Designing a minibinder against a Vagococcus PadR regulator

A tyrosine on one of the target's helices dominated this binding site, with several side chains of the starting binder gathered around it. The target was a PadR family transcriptional regulator from Vagococcus, possibly just one domain of it, and the binder was an 89-residue miniprotein.

Target sequence: MKENKKNNSQGRKRGRKVDSYLLLFLAKKDCYGGELVTMCEELIPNNQFDSAMVYRTLKKLGEESAIISSYKEVDTKMIRFYSMTEYGRTLLQECKKNVLSNIENLNFFLEEYEKLEE

Starting binder: MEELKELFKQLNDEEFKEVFNKIKEELKENGLSDDIEPMGDIYNDHQSNKVKAFAIILSLYASLESKITEEEFEKKILEIAKEVLKKNQ

Predicted structure:
């Protein structure tokens, strides 16, 4: 049941957009969750992702084997760091395709809107 | 939400740990063990900003489609935080 819902989440769900950015950031380097939260807040223009979605998405990506985690001791704390897998890289490529498709759709909307202006 | 922010600002590190663990236990007893897995990472990642850590926990809960409302969850967190602060003051 829940598994089928994940496969059907190709629409406008907020989680898919977060997936794309997390995979993009992890393609550049390994990160911990707090770091990814900060990156979303500071680097994404007009970011609307709440920070809890970052953590839920990391859990989901781990369950899908798109990322893996390992623990590293930092200041007496065990911090979970994430690394992207080869499967995660294939998902990132699909993210790029979806972004390009969305850009085409948004351009169509703007072009039709401009036809309304005199 | 402002009342919770003020309470969380007052917590020292040991009190924060206690509050966090009580919230985690509460969620686990309500059958949300898999859904609360990120809480340990949230605690470790944001220990220096307890208000932010709390805000993330609240948002995590709101996203879970829980049987109790976000308002009821906030009330429970308030009770836990007040209990911990009273015990240690």
């Amino acid at each position: 049941m829940k598994e089928n819902k994940k496969n059907n989440s190709q629409g406008r769900k907020r989680g898919r957009k977060v997936d794309s950015y997390l995979l993009l950031f992890l393609a550049k380097k390994d990160c911990y969750g707090g770091e990814l939260v900060t990156m979303c807040e500071e680097l994404i223009p007009n970011n609307q992702f709440d920070s809890a979605m970052v953590y839920r998405t990391l859990k989901k990506l781990g369950e899908e084997s798109a990322i893996i985690s390992s623990y590293k001791e930092v200041d007496t704390k065990m911090i979970r760091f994430y690394s992207m897998t080869e499967y995660g890289r294939t998902l990132l490529q699909e993210c790029k395709k979806n972004v390009l498709s969305n850009i085409e759709n948004l351009n169509f909307f703007l072009e039709e809107y401009e036809k309304l202006e005199e | 939400m402002e009342e919770l922010k003020e309470l969380f600002k007052q917590l020292n590190d040991e009190e924060f740990k206690e509050v966090f663990n009580k919230i985690k236990e509460e969620l686990k007893e309500n059958g949300l063990s898999d859904d609360i897995e990120p809480m340990g990472d949230i605690y470790n990642d944001h220990q220096s900003n307890k208000v932010k850590a709390f805000a993330i926990i609240l948002s995590l809960y709101a996203s879970l489609e829980s049987k109790i409302t976000e308002e009821e969850f906030e009330k429970k967190i308030l009770e836990i935080a007040k209990e911990v602060l009273k015990k240690n003051q």

That tyrosine was target Y55. The binder met it with P38, D41, I42 and D45 on helix 3, H46 in the following loop, and I56 on helix 4. Around this patch, D41 formed a salt bridge with target R80, and K52 formed another with target E41. Below, residues belong to the binder unless marked as the target's.

All structures and effects on binding here were computed predictions, not measurements.

Round 1. E37→Y and I42→Q, both on helix 3, were predicted to be highly detrimental to binding relative to the start. E37 had only grazed target K59 and R80, while I42 had rested against target Y55. The variant could not be placed reliably on the target. A polar glutamine may have been a poor partner for the aromatic ring, though its effect could not be separated from that of Y37.

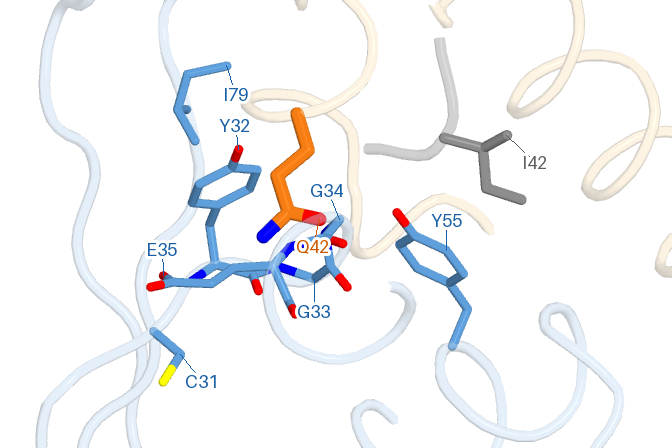
I42→Q overlaid on the earlier pose near target Y32, Y55 and I79, with the old side chain gray, the new one orange and target residues blue. The close-ups each come from a single predicted structure, whose polar contacts are dashed; a bond that most other predictions lack is treated as absent in the text.

Round 2. Modelled binding after D35→N and D41→S was much weaker. Both removed negative charges from helix 3, where D35 had no consistent partner but D41 had touched target Y55 and paired with target R80. No dependable binding arrangement emerged, perhaps because a short, neutral serine could not replace that salt bridge.

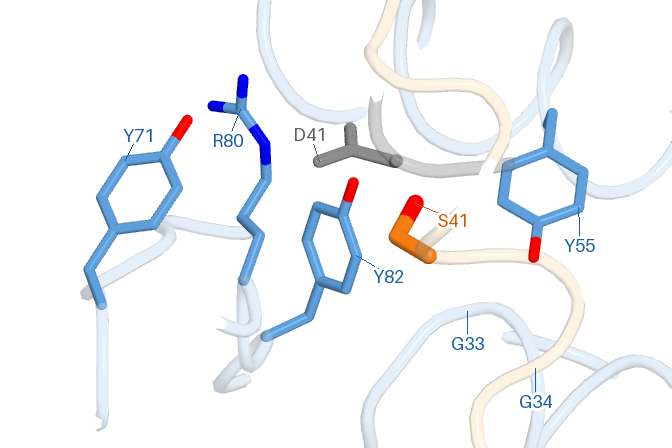
D41→S overlaid on the earlier pose near target Y55, Y71, R80 and Y82.

Round 3. The K52→M and S59→A variant was predicted to be less able to bind. On helix 4, methionine gave up the salt bridge to target E41 and merely brushed that residue and target V37. S59 had skimmed target D50 and A52, and alanine kept only the latter contact. The missing charge pair seemed the likelier cost.

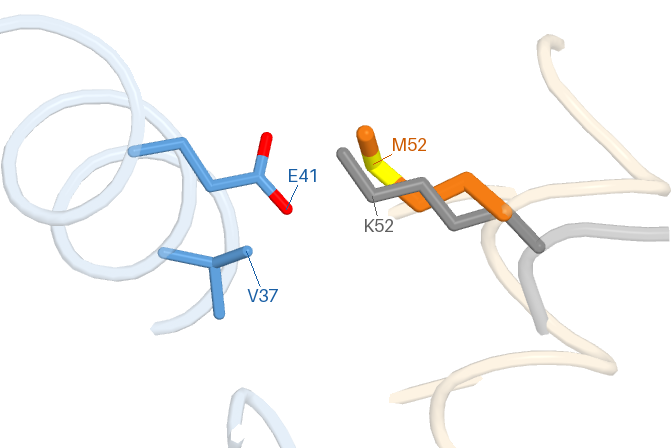
K52→M beside target V37 and E41.

Round 4. Once I56→G and S59→P were in the sequence, expected affinity was far lower. I56 had nestled against target S51, A52 and Y55, whereas S59 had made only light contact. Glycine removes a side chain, and both glycine and proline tend to destabilize helices, so damage to helix 4 could explain why no convincing complex formed.

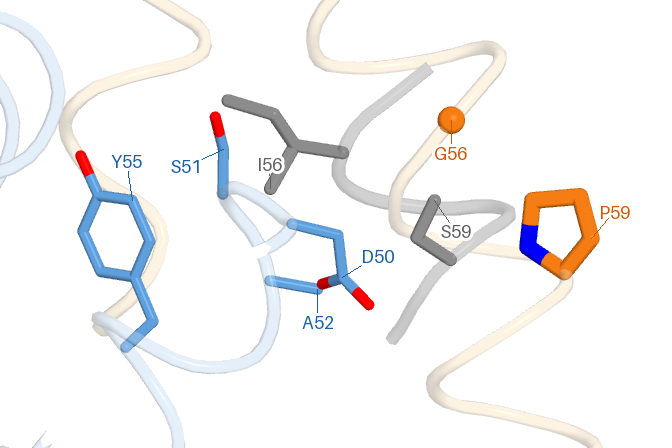
I56→G and S59→P overlaid on the earlier pose near target D50, S51, A52 and Y55.

Round 5. D34→S and P38→T were predicted to benefit binding, and the variant became the best design so far. Both helix 3 positions kept their roles: a backbone hydrogen bond to target K59 at 34, and packing against target Y55 at 38. Elsewhere, D35 gained a salt bridge to target K59, E37 settled against target R80, and Q47 met target K77. N44 lost its backbone hydrogen bond to target K77, and H46 its packing against target Y55. The pair may have subtly reseated the helix.

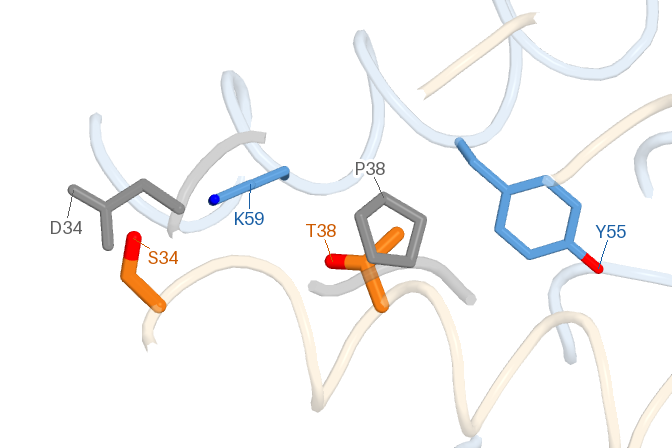
D34→S and P38→T with target Y55 and K59.

Round 6. With S34 and T38 carried forward, computed binding after I56→V and E65→L was much weaker. The smaller valine kept target S51 and Y55 but no longer reached target A52. S63 also slipped off target R56, although D45 picked up target G33. Loop position 65 had no lasting contact either way. Looser helix 4 packing was plausible, but the contacts hardly explained so large a drop.

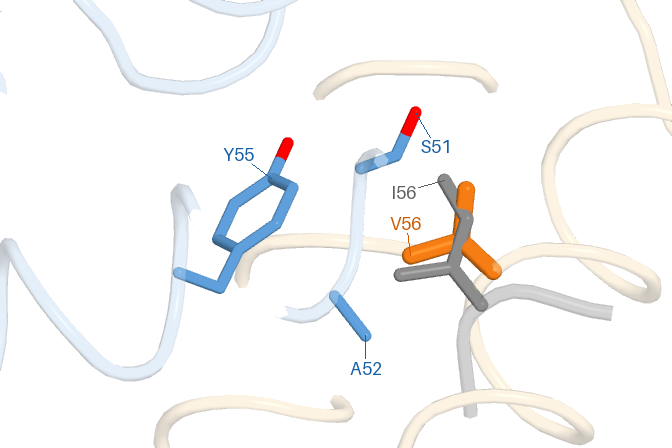
I56→V with target S51, A52 and Y55.

Round 7. The D45→E and K52→E variant was modelled as far less able to bind. E45 preserved the hydrogen bonds to target Y55 and the backbone of target G34, but its packing shifted from target Y32 and G34 to target Y32, Y55 and I79. E52 lost the salt bridge to target E41 and may have been repelled by it. H46, I56 and S63 also lost their respective contacts with target V37, A52 and R56.

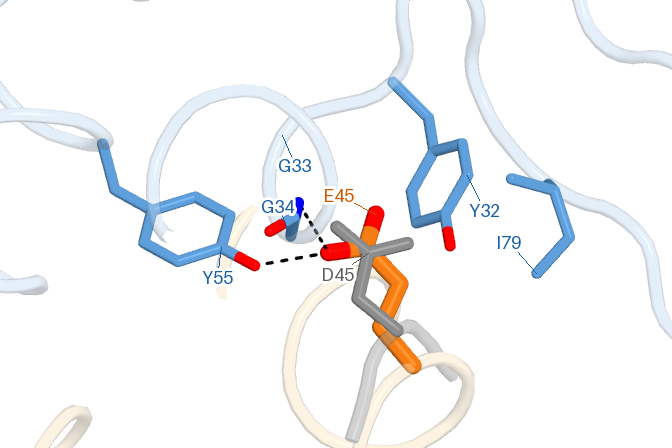
D45→E among target Y32, G34, Y55 and I79.

Round 8. With D45→N and L60→M in place, predicted affinity was far lower. D45 had hydrogen-bonded to target G34 and Y55, and L60 on helix 4 had leaned on target R56. The variant's placement was too uncertain to read new contacts. Aspartate's charge may have mattered for accepting those hydrogen bonds, though methionine could have shared the blame.

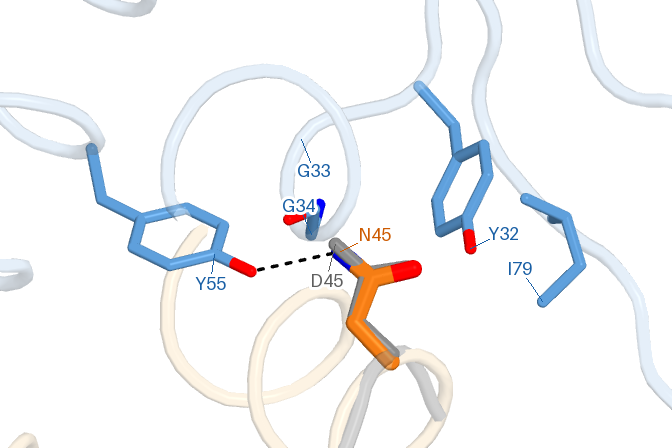
D45→N among target Y32, G34, Y55 and I79.

Round 9. D41→Q and Q47→W were computed to be strongly detrimental. Q41 still lay against target R80 but lost the salt bridge, and its hydrogen bond moved from target Y71 to target Y82. In the loop, tryptophan touched target K77 as glutamine had. Together with round 2, this suggested that position 41 needed its negative charge.

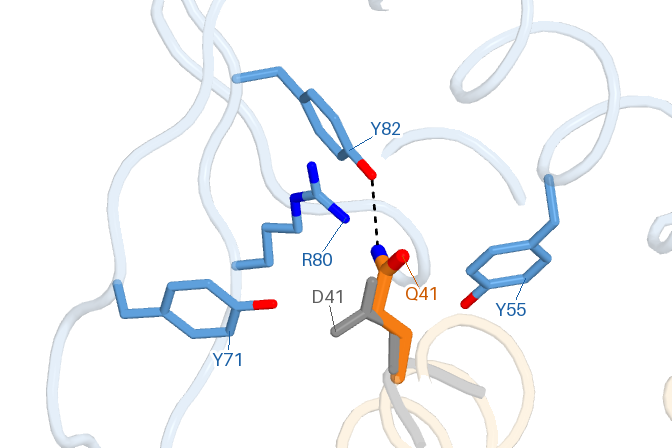
D41→Q with target Y71, R80 and Y82.

Round 10. Predicted binding after H46→M and L64→A was weaker. Methionine retained histidine's contact with target V37 but not its hydrogen bond to target Y55. Loop position 64 had no regular target partner before or after, making that bond the most visible loss.

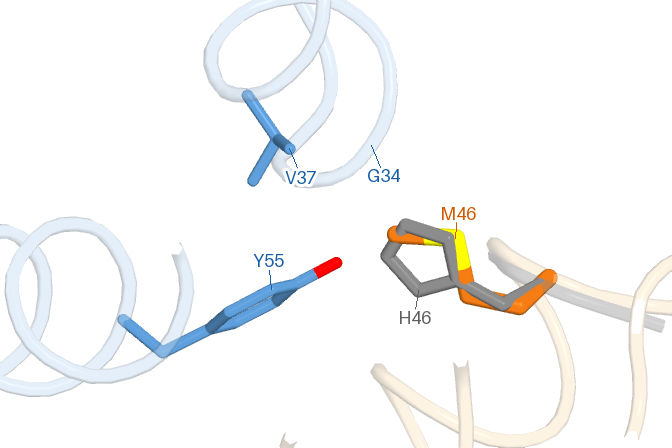
H46→M with target G34, V37 and Y55.

Round 11. The I42→Y and L60→Y variant was expected to be far less able to bind. The original side chains had contacted target Y55 and R56, respectively, and their replacements yielded no trustworthy complex. Added bulk at 42 may have crowded the target's tyrosine, but this round alone could not separate the substitutions.

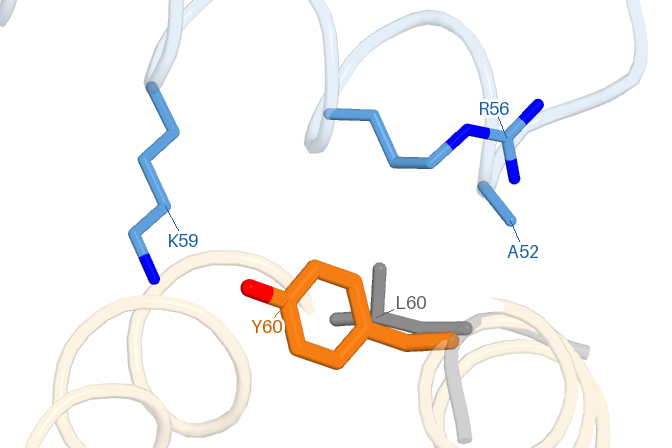
L60→Y overlaid on the earlier pose near target A52, R56 and K59.

Round 12. Once D35→T and E65→Y were introduced, computed affinity was much lower. Threonine removed the charge that had paired with target K59, while E65 had no stable contact to lose. The binder found no clear seat on the target, possibly reflecting the lost salt bridge or threonine's modest tendency to form helices.

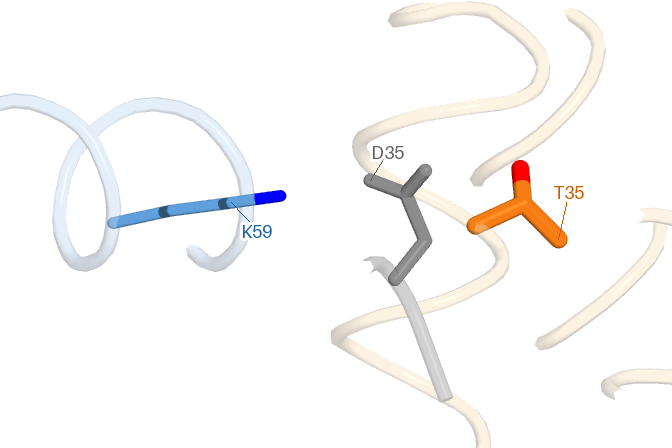
D35→T overlaid on the earlier pose beside target K59.

Round 13. E37→K and K52→H were predicted to harm binding severely. E37 had packed and formed a salt bridge with target R80, which lysine scarcely touched. H52 lost hold of target E41, and the backbone hydrogen bond from S34 to target K59 disappeared. Breaking charge pairs on both helices probably accounted for the decline.

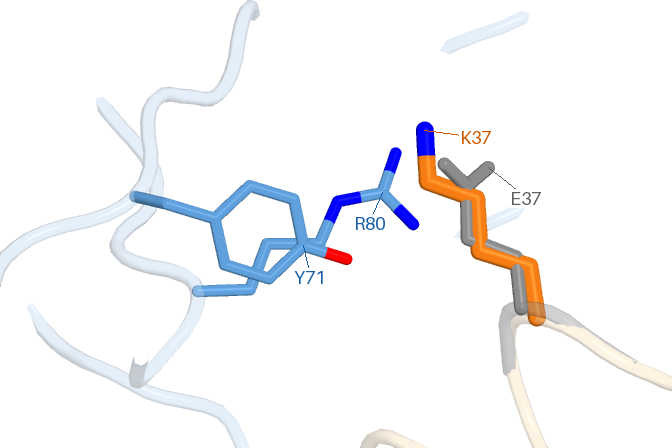
E37→K with target Y71 and R80.

Round 14. Modelled binding after S59→Q and L60→Y was stronger, making this the best design so far. The longer glutamine packed against target D50, which serine had only skimmed. Y60 kept leucine's contact with target R56 and added target Y55, plausibly because its broad ring could span both. H46 regained its packing against target Y55, while E37 lost its packing against target R80. Since Y60 was accommodated here, I42→Y became the main suspect in round 11.

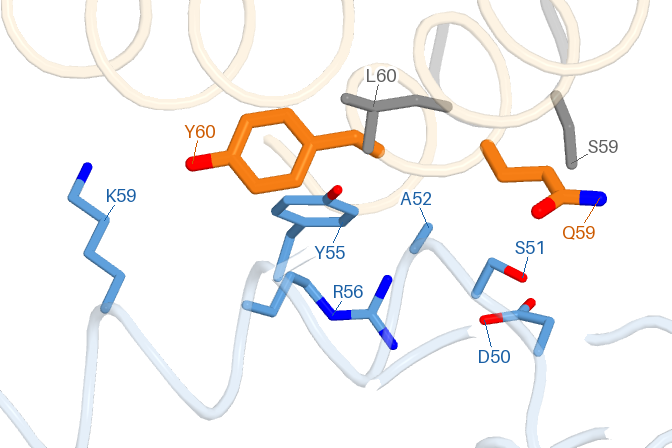
S59→Q and L60→Y with target D50, Y55 and R56.

Round 15. With Q59 and Y60 carried forward, the S34→D and D35→Q variant was predicted to be about equally able to bind, and was not kept. Position 34 now only grazed target K59 with either side chain, and Q35 gave up the salt bridge to it. E37 recovered its packing against target R80, while H46 lost its packing against target Y55. The bridge appeared dispensable here, perhaps because D34 kept a negative charge nearby.

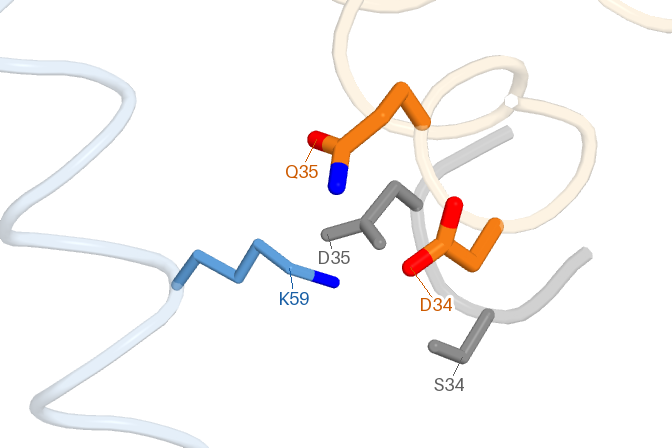
S34→D and D35→Q beside target K59.

Round 16. With I56→V and Q59→M in the sequence, expected affinity was lower. Methionine maintained the contact with target D50, but valine again fell short of target A52, and H46 stopped packing against target V37 and Y55. The echo of round 6 suggested that isoleucine's extra carbon filled useful space.

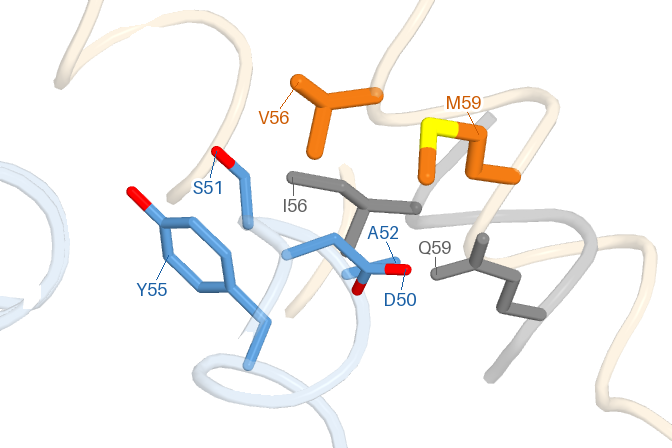
I56→V and Q59→M with target D50, S51, A52 and Y55.

Round 17. I56→L and Y60→R were modelled as highly detrimental relative to the best design so far. Both outgoing residues had touched target Y55, and the variant had no well-defined position on the target. Leucine's different branching may have fitted poorly, and arginine may have been repelled by target R56.

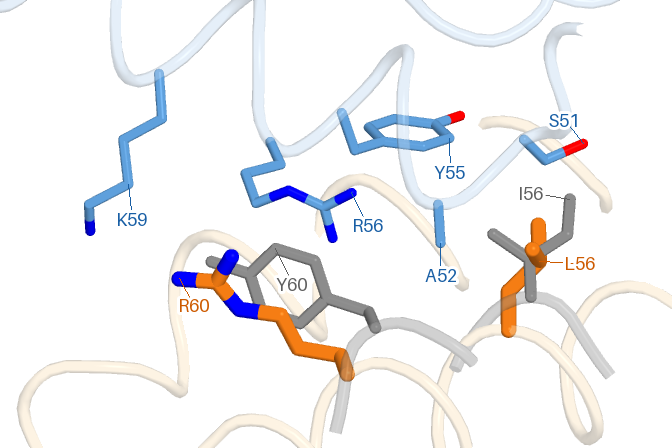
I56→L and Y60→R with target A52, Y55, R56 and K59.

Round 18. Computed binding after I42→E and Y60→D was far weaker. Acids replaced two side chains that had covered target Y55, and no credible complex resulted. Although aspartate could in principle pair with target R56, burying charges beside the target's tyrosine was probably costly.

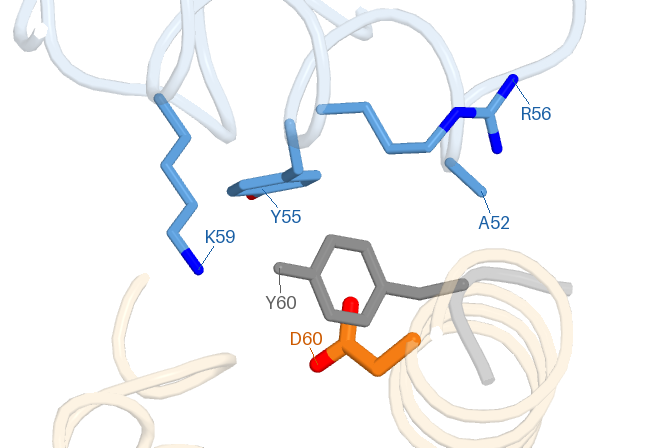
Y60→D overlaid on the earlier pose near target Y55, R56 and K59.

Round 19. The D35→E and T38→P variant was predicted to be much less able to bind. D35 had paired with target K59 and T38 had touched target Y55, but their replacements could not be positioned with any certainty. The old contacts did not explain this, since glutamate kept the charge and proline had been accommodated in the starting design.

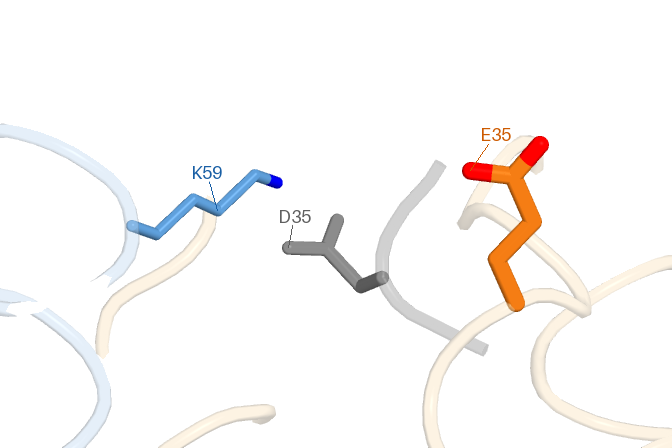
D35→E overlaid on the earlier pose beside target K59.

The best design overall came from round 14 and carried D34→S, P38→T, S59→Q and L60→Y. It was predicted to bind far better than the start, with a confidently modelled interface.

Final binder: MEELKELFKQLNDEEFKEVFNKIKEELKENGLSSDIETMGDIYNDHQSNKVKAFAIILQYYASLESKITEEEFEKKILEIAKEVLKKNQ

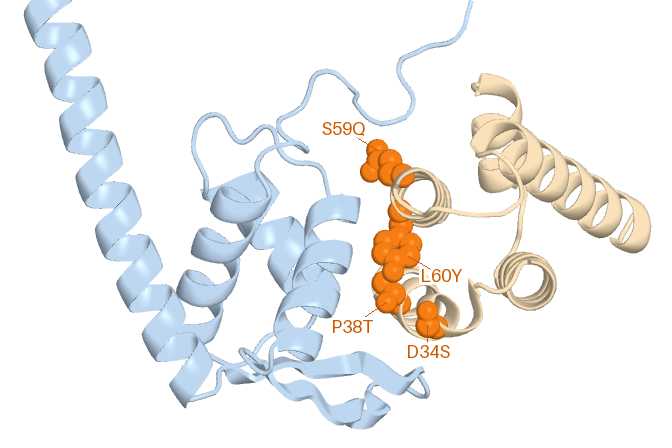
The final complex, with the target pale blue, the binder pale orange and the side chains that differ from the start as orange spheres.

Taken together, the predictions favored a binder that surrounded target Y55 with well-fitted, uncharged side chains: threonine at 38, isoleucine at 42 and 56, and tyrosine at 60. They also favored hydrogen bonds to that tyrosine from a short acid at 45 and histidine at 46, with D45 additionally holding the backbone of target G34. Around this core, they preferred complementary charges, with E37 and D41 facing target R80, K52 facing target E41, and an acid near target K59. S34 helped in combination with T38, as did Q59, reaching target D50, in combination with Y60.

The predictions disfavored shrinking or reshaping I56, putting polar or bulky residues at 42, placing a charge at 60, altering D45, introducing proline into the contact helices, and removing the charges paired with target R80 and E41. Because every substitution arrived with a partner, each of these single-position preferences remained an inference.